The site on this target, a DUF3090 family protein from Chloroflexota, posed a problem in both hydrogen bonding and shape. A β-strand offered backbone groups in need of partners, while nonpolar and aromatic side chains lay beside it, ringed by polar and charged ones. An 80-residue minibinder had to suit all of this at once. All structures and outcomes below are model predictions, and experiments might show different effects on binding.

Target sequence: MVNEWSFARYDLGVCSLIEPQFVGVPGARTFRLYVLGENESALLWLEKEELYELALTIKQLLRSPVRETGEPTYSADVGIDVDVDQKVTGLSLGYDQESGRYMILASIPGSIEDAVLMWLEPSVMNWLADRAFEVHGSGRSKCPLCHSLIADDKAHSCPRYN

Starting binder: DFFESEFFKSLIRALEELFRERVGDDDVRIWVFIELPRRGDEGLREGEPAVLVIVQYKDGSLEIYYLILSEEEAERILSQ

Computed backbone of the complex, before any changes:
Amino acid sequence: MVNEWSFARYDLGVCSLIEPQFVGVPGARTFRLYVLGENESALLWLEKEELYELALTIKQLLRSPVRETGEPTYSADVGIDVDVDQKVTGLSLGYDQESGRYMILASIPGSIEDAVLMWLEPSVMNWLADRAFEVHGSGRSKCPLCHSLIADDKAHSCPRYN
Amino acid sequence: DFFESEFFKSLIRALEELFRERVGDDDVRIWVFIELPRRGDEGLREGEPAVLVIVQYKDGSLEIYYLILSEEEAERILSQ
């Protein structure tokens, strides 16, 4: 158990993976987060714009550089068996001072108690954002924070990380 | 990191003090989240950034608050 006082119906505990994925072909893609938590697994479906906003907000709040994740983007298998399979209606980011972990709260249809709570180490949080940018866009995209083109190099010094 | 900022730490301390005074001791847990704009009719960036506060009591009941940030506070958080 990550937290004795958890309010959320689906507290997944510390997640070893939160992987942005897409399913389908260009022009008809659907996006999701595939989550492997200590307690349960989940597929959390969201719009392309929500995935982008999540990645952007993570980088802004953590003030970390955008990095390549080292794996190519590919279309995921449609059917994956999970404990929770829901469309996200809202996302919130938190931080627990005592454990030093970040939290992502995914609202789903229902009340706030029905939400999915995910606990993340900093490395997983940063990877999620980096991967989400790659899944959201194609290779040579603009940096979402400073709008400079990301060339062929693997990293980009962004003035907004300061 | 925003979550290590004095602003965020002060916010947490103020909220914890406020609600523990109302309840008396350690019978409450405070959860604080930065809420991303919810998807609306006009798109994802429709609303102002907000702080979601969940006050959890020992009996399991919840109080939920949305703290609307000023433009200055929101700009500090999002750097836009």

In the starting model, binder residues Ile34 and Leu36 formed backbone hydrogen bonds with target Leu93 and Leu91, respectively. The binder's Trp31 and Phe33 covered a largely nonpolar patch including target Phe7, Met103 and Leu117, and its Phe2 and Phe3 lay against target Leu61. Each round altered the best binder so far, called the incumbent.

With the starting design as the baseline, E35P/P37E kept predicted affinity at about the same level. Binder position 35 only grazed target Leu91 and Ser92, whether as glutamate or proline. Position 37 gave up a faint contact with target Glu53, and binder Arg38 lost a hydrogen bond to the backbone of target Thr89. These contacts apparently contributed little, and the incumbent stayed.

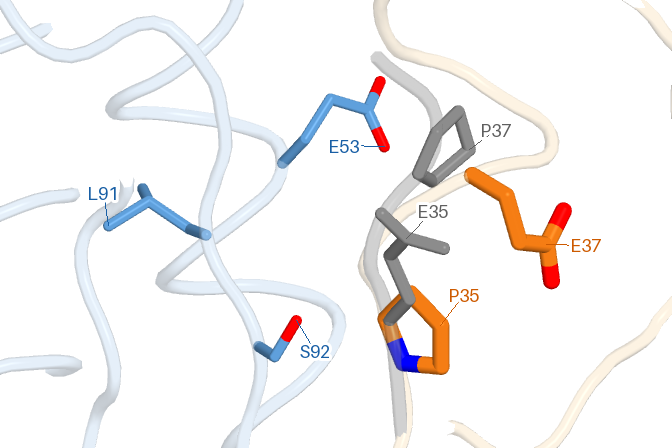
E35P/P37E is shown near target Glu53, Leu91 and Ser92, with old side chains in gray, new ones in orange and target residues in blue. Dashes in these pictures mark polar contacts in a single prediction; the description keeps to bonds found in a majority of the models.

Predicted binding by the V32L/L52I variant resembled that of the incumbent. Both binder positions lie in strands and barely reached the target, position 32 near target residues 93 to 95 and position 52 near target Ser92. Exchanging one aliphatic side chain for another left them marginal, although binder Leu78 now rested on target Leu61.

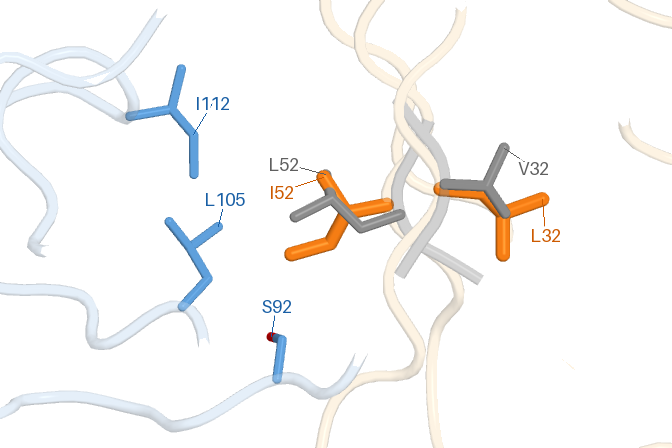
V32L/L52I is shown with target Ser92, Leu105 and Ile112.

The binder was next modified through R45H/L78Q, and its computed affinity held steady. Neither arginine nor histidine at loop position 45 made a lasting target contact. In the binder's second helix, Gln78 merely brushed target Gln60, as leucine had, so the added amide found no evident use.

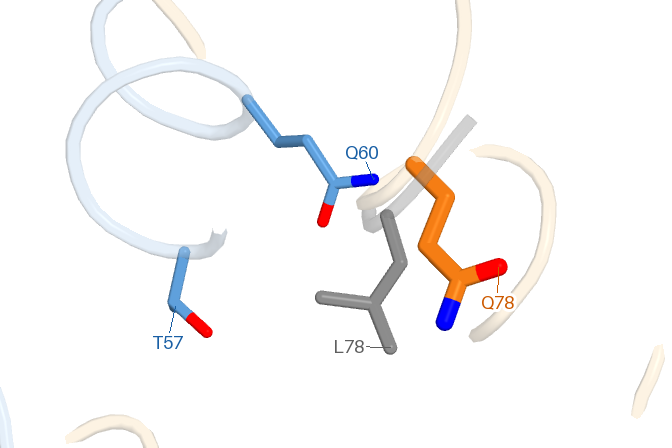
L78Q is shown with target Thr57 and Gln60.

Round four introduced L52Y/L78M, with no appreciable change in predicted binding. The binder's new Tyr52 was long enough to lie against target Ser92 and hydrogen-bond to it, while its Met78 skimmed target Thr57 and Gln60. A new hydrogen bond need not add affinity, perhaps because both partners must give up bonds to water to form it.

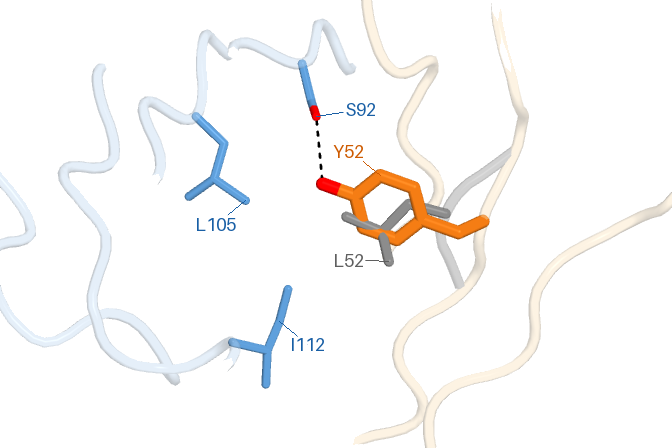
L52Y is shown with target Ser92, Leu105 and Ile112.

L44R/R45I made the binder bind no differently in the model. Its loop position 44 remained without a steady partner, while its Ile45 settled against target Glu49 and Glu50. An aliphatic side chain can touch glutamates but cannot complement their charge, which may explain the lack of benefit.

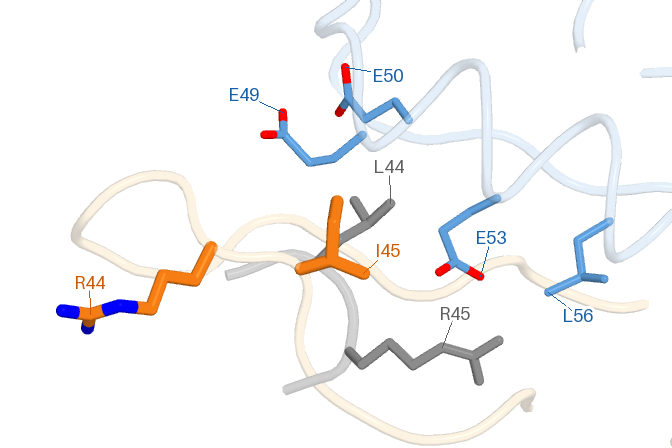
L44R/R45I is shown with target Glu49, Glu50, Glu53 and Leu56.

Measured against the incumbent, F33L/L36V left computed affinity near baseline. Binder Leu33 still lay over target Ser92, Leu93 and Gly94, but lost the phenyl ring's reach to target Phe7, Met103, Leu105 and Leu117. Binder Val36 retained leucine's contacts, including the backbone bond to target Leu91, and added target Glu53. The contacts do not explain why the losses at position 33 cost so little.

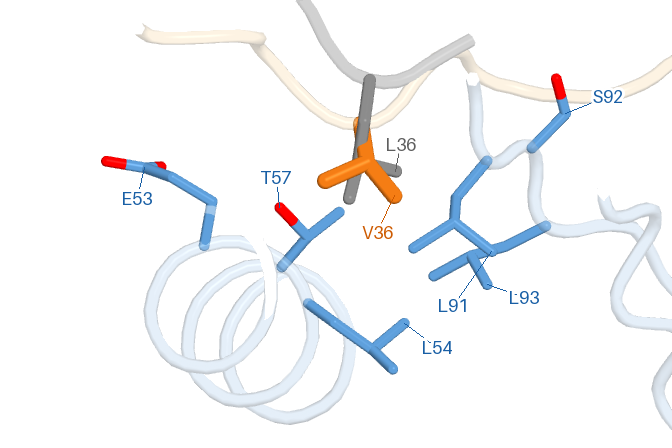
L36V is shown with target Glu53, Leu54, Thr57, Leu91, Ser92 and Leu93.

Modelled binding by the K9R/L52M variant was comparable to the incumbent's. Position 9, in the binder's first helix, kept its positive charge and its glancing contact with target Gln97. The flexible binder Met52 packed against target Ile112, a chemically suitable partner, yet position 52 again proved tolerant of change.

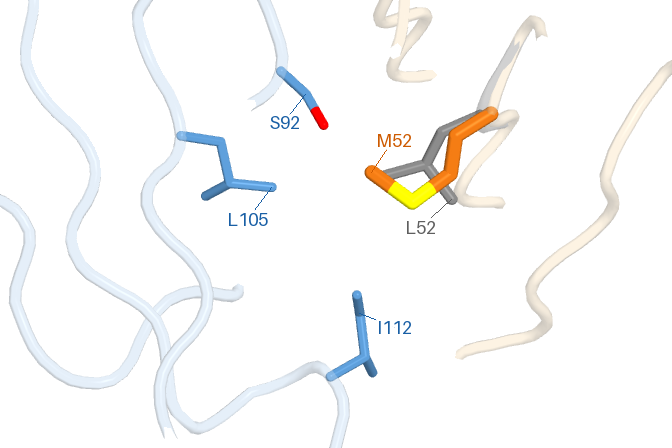
L52M is shown with target Ser92, Leu105 and Ile112.

Through L36A/L62M the binder was altered again, and its predicted affinity held level. Binder Ala36 lost side-chain packing with target Leu54, Leu91 and Leu93, but still touched target Thr57 and kept the backbone bond to Leu91. Binder Met62 met target Phe7 and Glu113 as leucine had. Since leucine, valine and alanine all served at position 36, its backbone may have mattered more than its side chain.

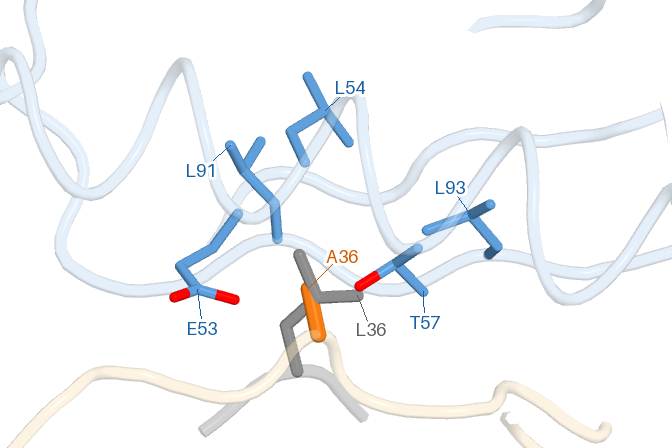
L36A is shown with target Glu53, Leu54, Thr57, Leu91 and Leu93.

Round nine brought R38F/K58L, and the predicted outcome was essentially no change. Binder position 38 traded its hydrogen bond to the backbone of target Thr89 for ring contacts with target Glu50, Gly90 and Leu91. Binder Leu58 leaned on target Trp5, as lysine had. The starting design remained the incumbent.

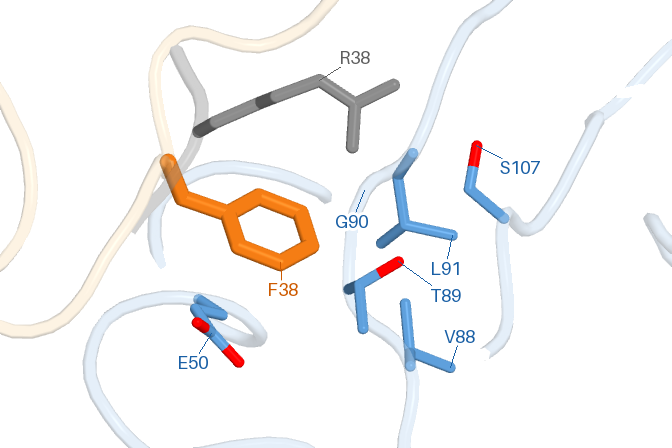
R38F is shown with target Glu50, Val88, Thr89, Gly90, Leu91 and Ser107.

R29K/I34L made the binder bind far better in the model, and this variant became the incumbent. Binder Lys29 preserved arginine's salt bridge to target Asp96 and its contact with target Trp5, losing a hydrogen bond to target Asn3. Binder Leu34 kept the backbone bond to target Leu93 but no longer packed against target Leu61.

The larger change was a shift in pose. Binder Asp1 released target Tyr102 and binder Phe2 left target Leu61, while binder Phe3 reached target Thr57 and binder Phe8 settled onto target Leu61 and Leu93. Moving the side-chain branch at position 34 may have made room for that helix-borne ring, although the two substitutions were not tested separately.

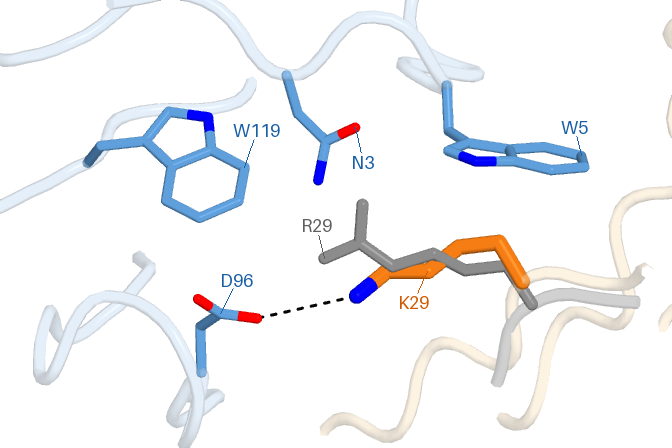
R29K is shown with target Asn3, Trp5, Asp96 and Trp119.

With this new incumbent as the baseline, E35R/E42G lowered predicted affinity sharply and was discarded. Binder position 35 still only grazed target Leu91 and Ser92, and loop position 42 had no steady partner before or after. Yet binder Phe8 lost target Leu61 and Leu93, and the original hydrogen bonds of binder Asp1 and Phe2 returned. The local contacts do not explain this reversion.

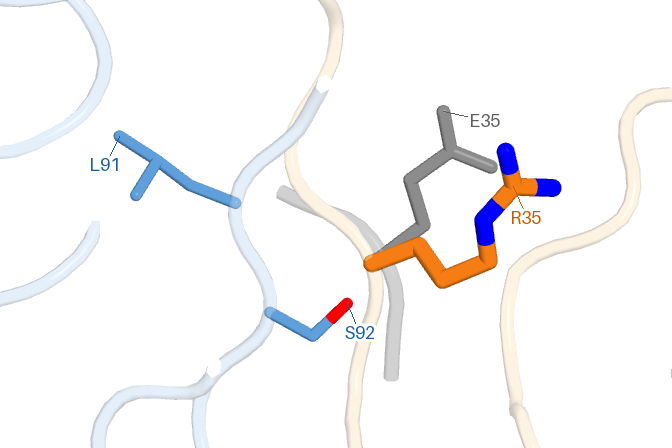
E35R is shown with target Leu91 and Ser92.

Computed binding by the K9M/E42M variant trailed far behind that of the incumbent. Binder Lys9 had lain against target Tyr95 and Tyr102, whereas methionine barely reached target Gln97. The pose shifted, restoring the old N-terminal contacts and again removing binder Phe8 from the two target leucines. Binder Glu42 had been replaced in both this round and the previous one, so an indirect role was possible, but neither round isolated it.

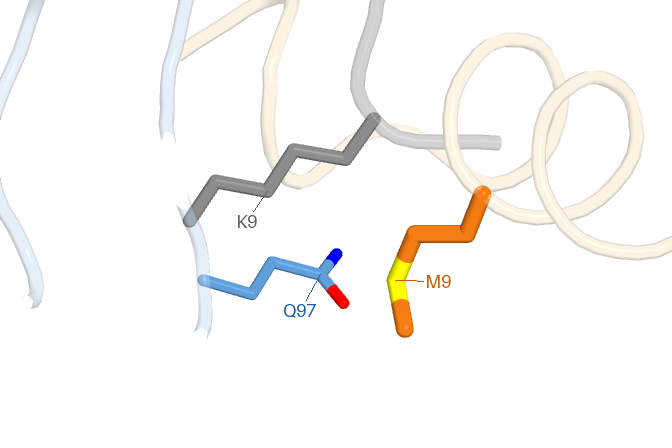
K9M is shown with target Gln97, the old binder laid onto the new pose.

The binder was then modified through L34I/R39K, and its predicted affinity fell steeply. Binder Lys39 added a salt bridge to target Glu49, and binder Ile34 regained target Leu61. However, the pose shifted, and binder Phe8 once more lost target Leu61 and Leu93. Because binder Lys29 was still present, the result pointed toward Leu34 as the source of the earlier gain, though R39K prevented a clean test. The incumbent stayed.

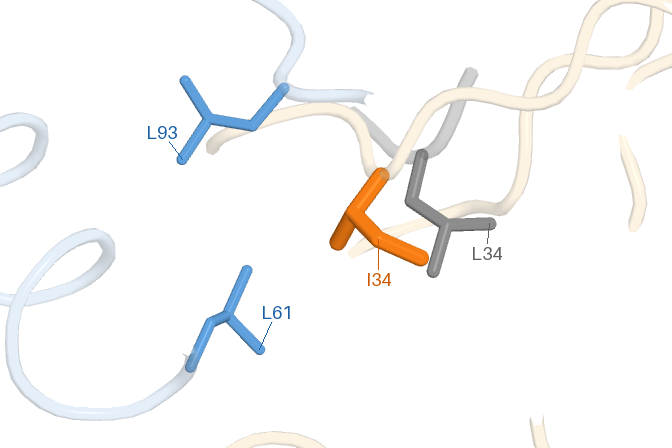
L34I is shown with target Leu61 and Leu93.

Round fourteen introduced F3Y/S5K, and the predicted outcome was an improvement, making this variant the incumbent. Binder Tyr3 rested on target Thr57 as phenylalanine had. At binder position 5, lysine gave up serine's hydrogen bond to the backbone of target Leu61 but lay along both Leu61 and target Arg63. Binder Leu36 and Pro37 also gained target Glu53, while binder Lys9 lost target Tyr102 and Leu36 lost target Leu93. Lysine's long hydrocarbon stem may have covered the site's edge better, but neither substitution could be credited alone.

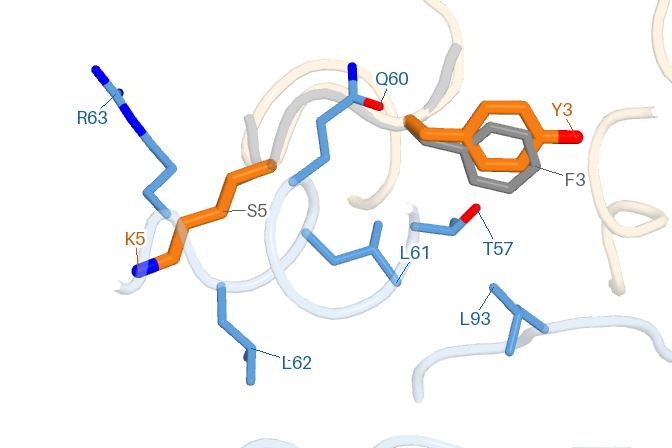
F3Y/S5K is shown with target Thr57, Gln60, Leu61, Leu62, Arg63 and Leu93.

I12Y/F33H made the binder bind far worse in the model and was not kept. The bulkier binder Tyr12 retained target Tyr95 but lost target Gly94. Binder His33 gained a hydrogen bond to the backbone of that glycine, yet lost target Phe7, Ser92 and Leu117. Leucine had been tolerated here in the starting design despite fewer contacts, so histidine's polarity in a nonpolar patch was a likelier problem than its size. Crowding by Tyr12 could equally have been responsible.

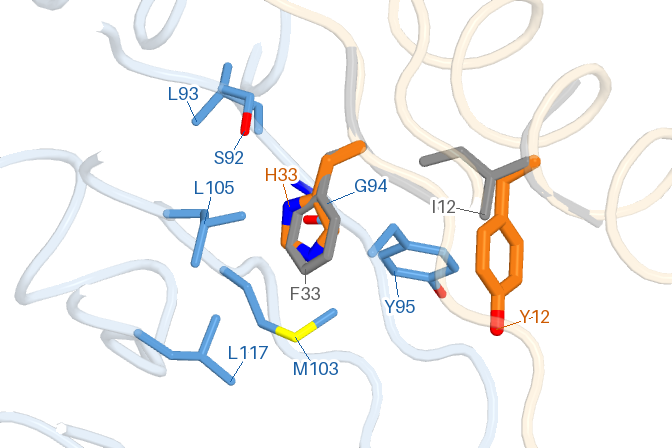
I12Y/F33H is shown with target Ser92, Leu93, Gly94, Tyr95, Met103, Leu105 and Leu117.

Relative to the incumbent, K9I/R13K kept predicted affinity at baseline. Binder Ile9 still packed against target Tyr95 and gained a backbone hydrogen bond with target Gln97, which binder Lys13 touched as arginine had. Target Arg63 exchanged its contact with binder Lys5 for a salt bridge to binder Glu6. A positive charge at position 9 thus appeared dispensable, so its removal alone was unlikely to explain the K9M/E42M result.

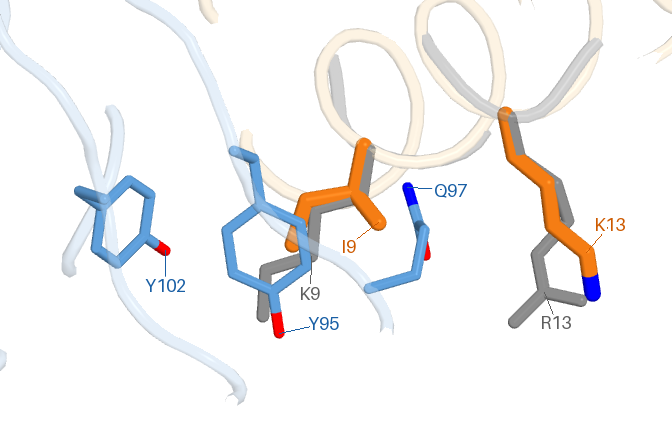
K9I/R13K is shown with target Tyr95, Gln97 and Tyr102.

Predicted binding by the K9I/I64V variant also resembled that of the incumbent, which was retained. Binder Ile9 made the same contacts as in the previous round. The shorter binder Val64 nearly lost target Ile112, but binder Ile54 now packed against that residue, possibly compensating.

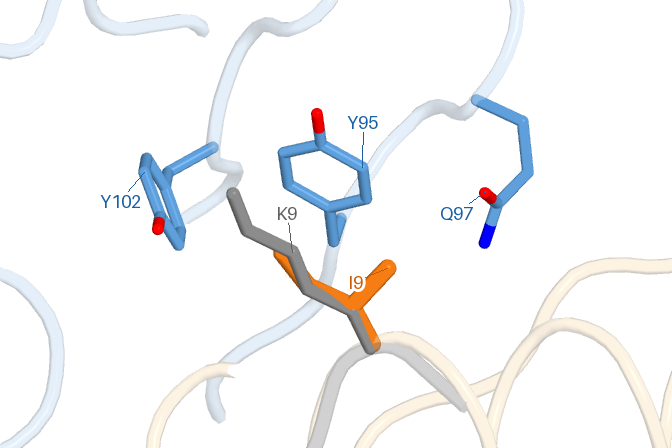
K9I is shown with target Tyr95, Gln97 and Tyr102.

The best design overall therefore carried F3Y/S5K/R29K/I34L. It was predicted to bind far better than the starting design, and its interface was modelled with confidence.

Final binder: DFYEKEFFKSLIRALEELFRERVGDDDVKIWVFLELPRRGDEGLREGEPAVLVIVQYKDGSLEIYYLILSEEEAERILSQ

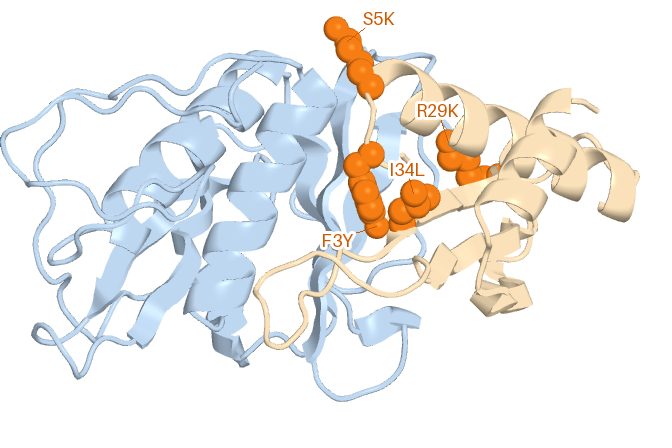
The whole final complex is shown with the target in pale blue, the binder in pale orange and the side chains that differ from the start as orange spheres.

For this target, the predictions favored backbone pairing from binder positions 34 and 36 to target Leu93 and Leu91, flanked by nonpolar packing. Binder Trp31 and Phe33 covered the patch around target Phe7, Met103 and Leu117, while binder Ile12 lay over target Gly94 and Tyr95. The stronger predicted binders combined leucine at position 34 with the ring of binder Phe8 against target Leu61 and Leu93. At the rim, the best design placed binder Lys29 by target Asp96, binder Tyr3 on target Thr57 and binder Lys5 along target Leu61 and Arg63.

Binder positions 36 and 52 tolerated varied side chains in the starting pose, and added peripheral contacts seldom helped by themselves. The predictions argued against pairing a polar residue at position 33 with a bulky one at 12, and suggested caution in restoring isoleucine at 34 or replacing binder Glu42. Above all, they disfavored changes that pulled binder Phe8 off the two target leucines, even when new hydrogen bonds or salt bridges came in exchange.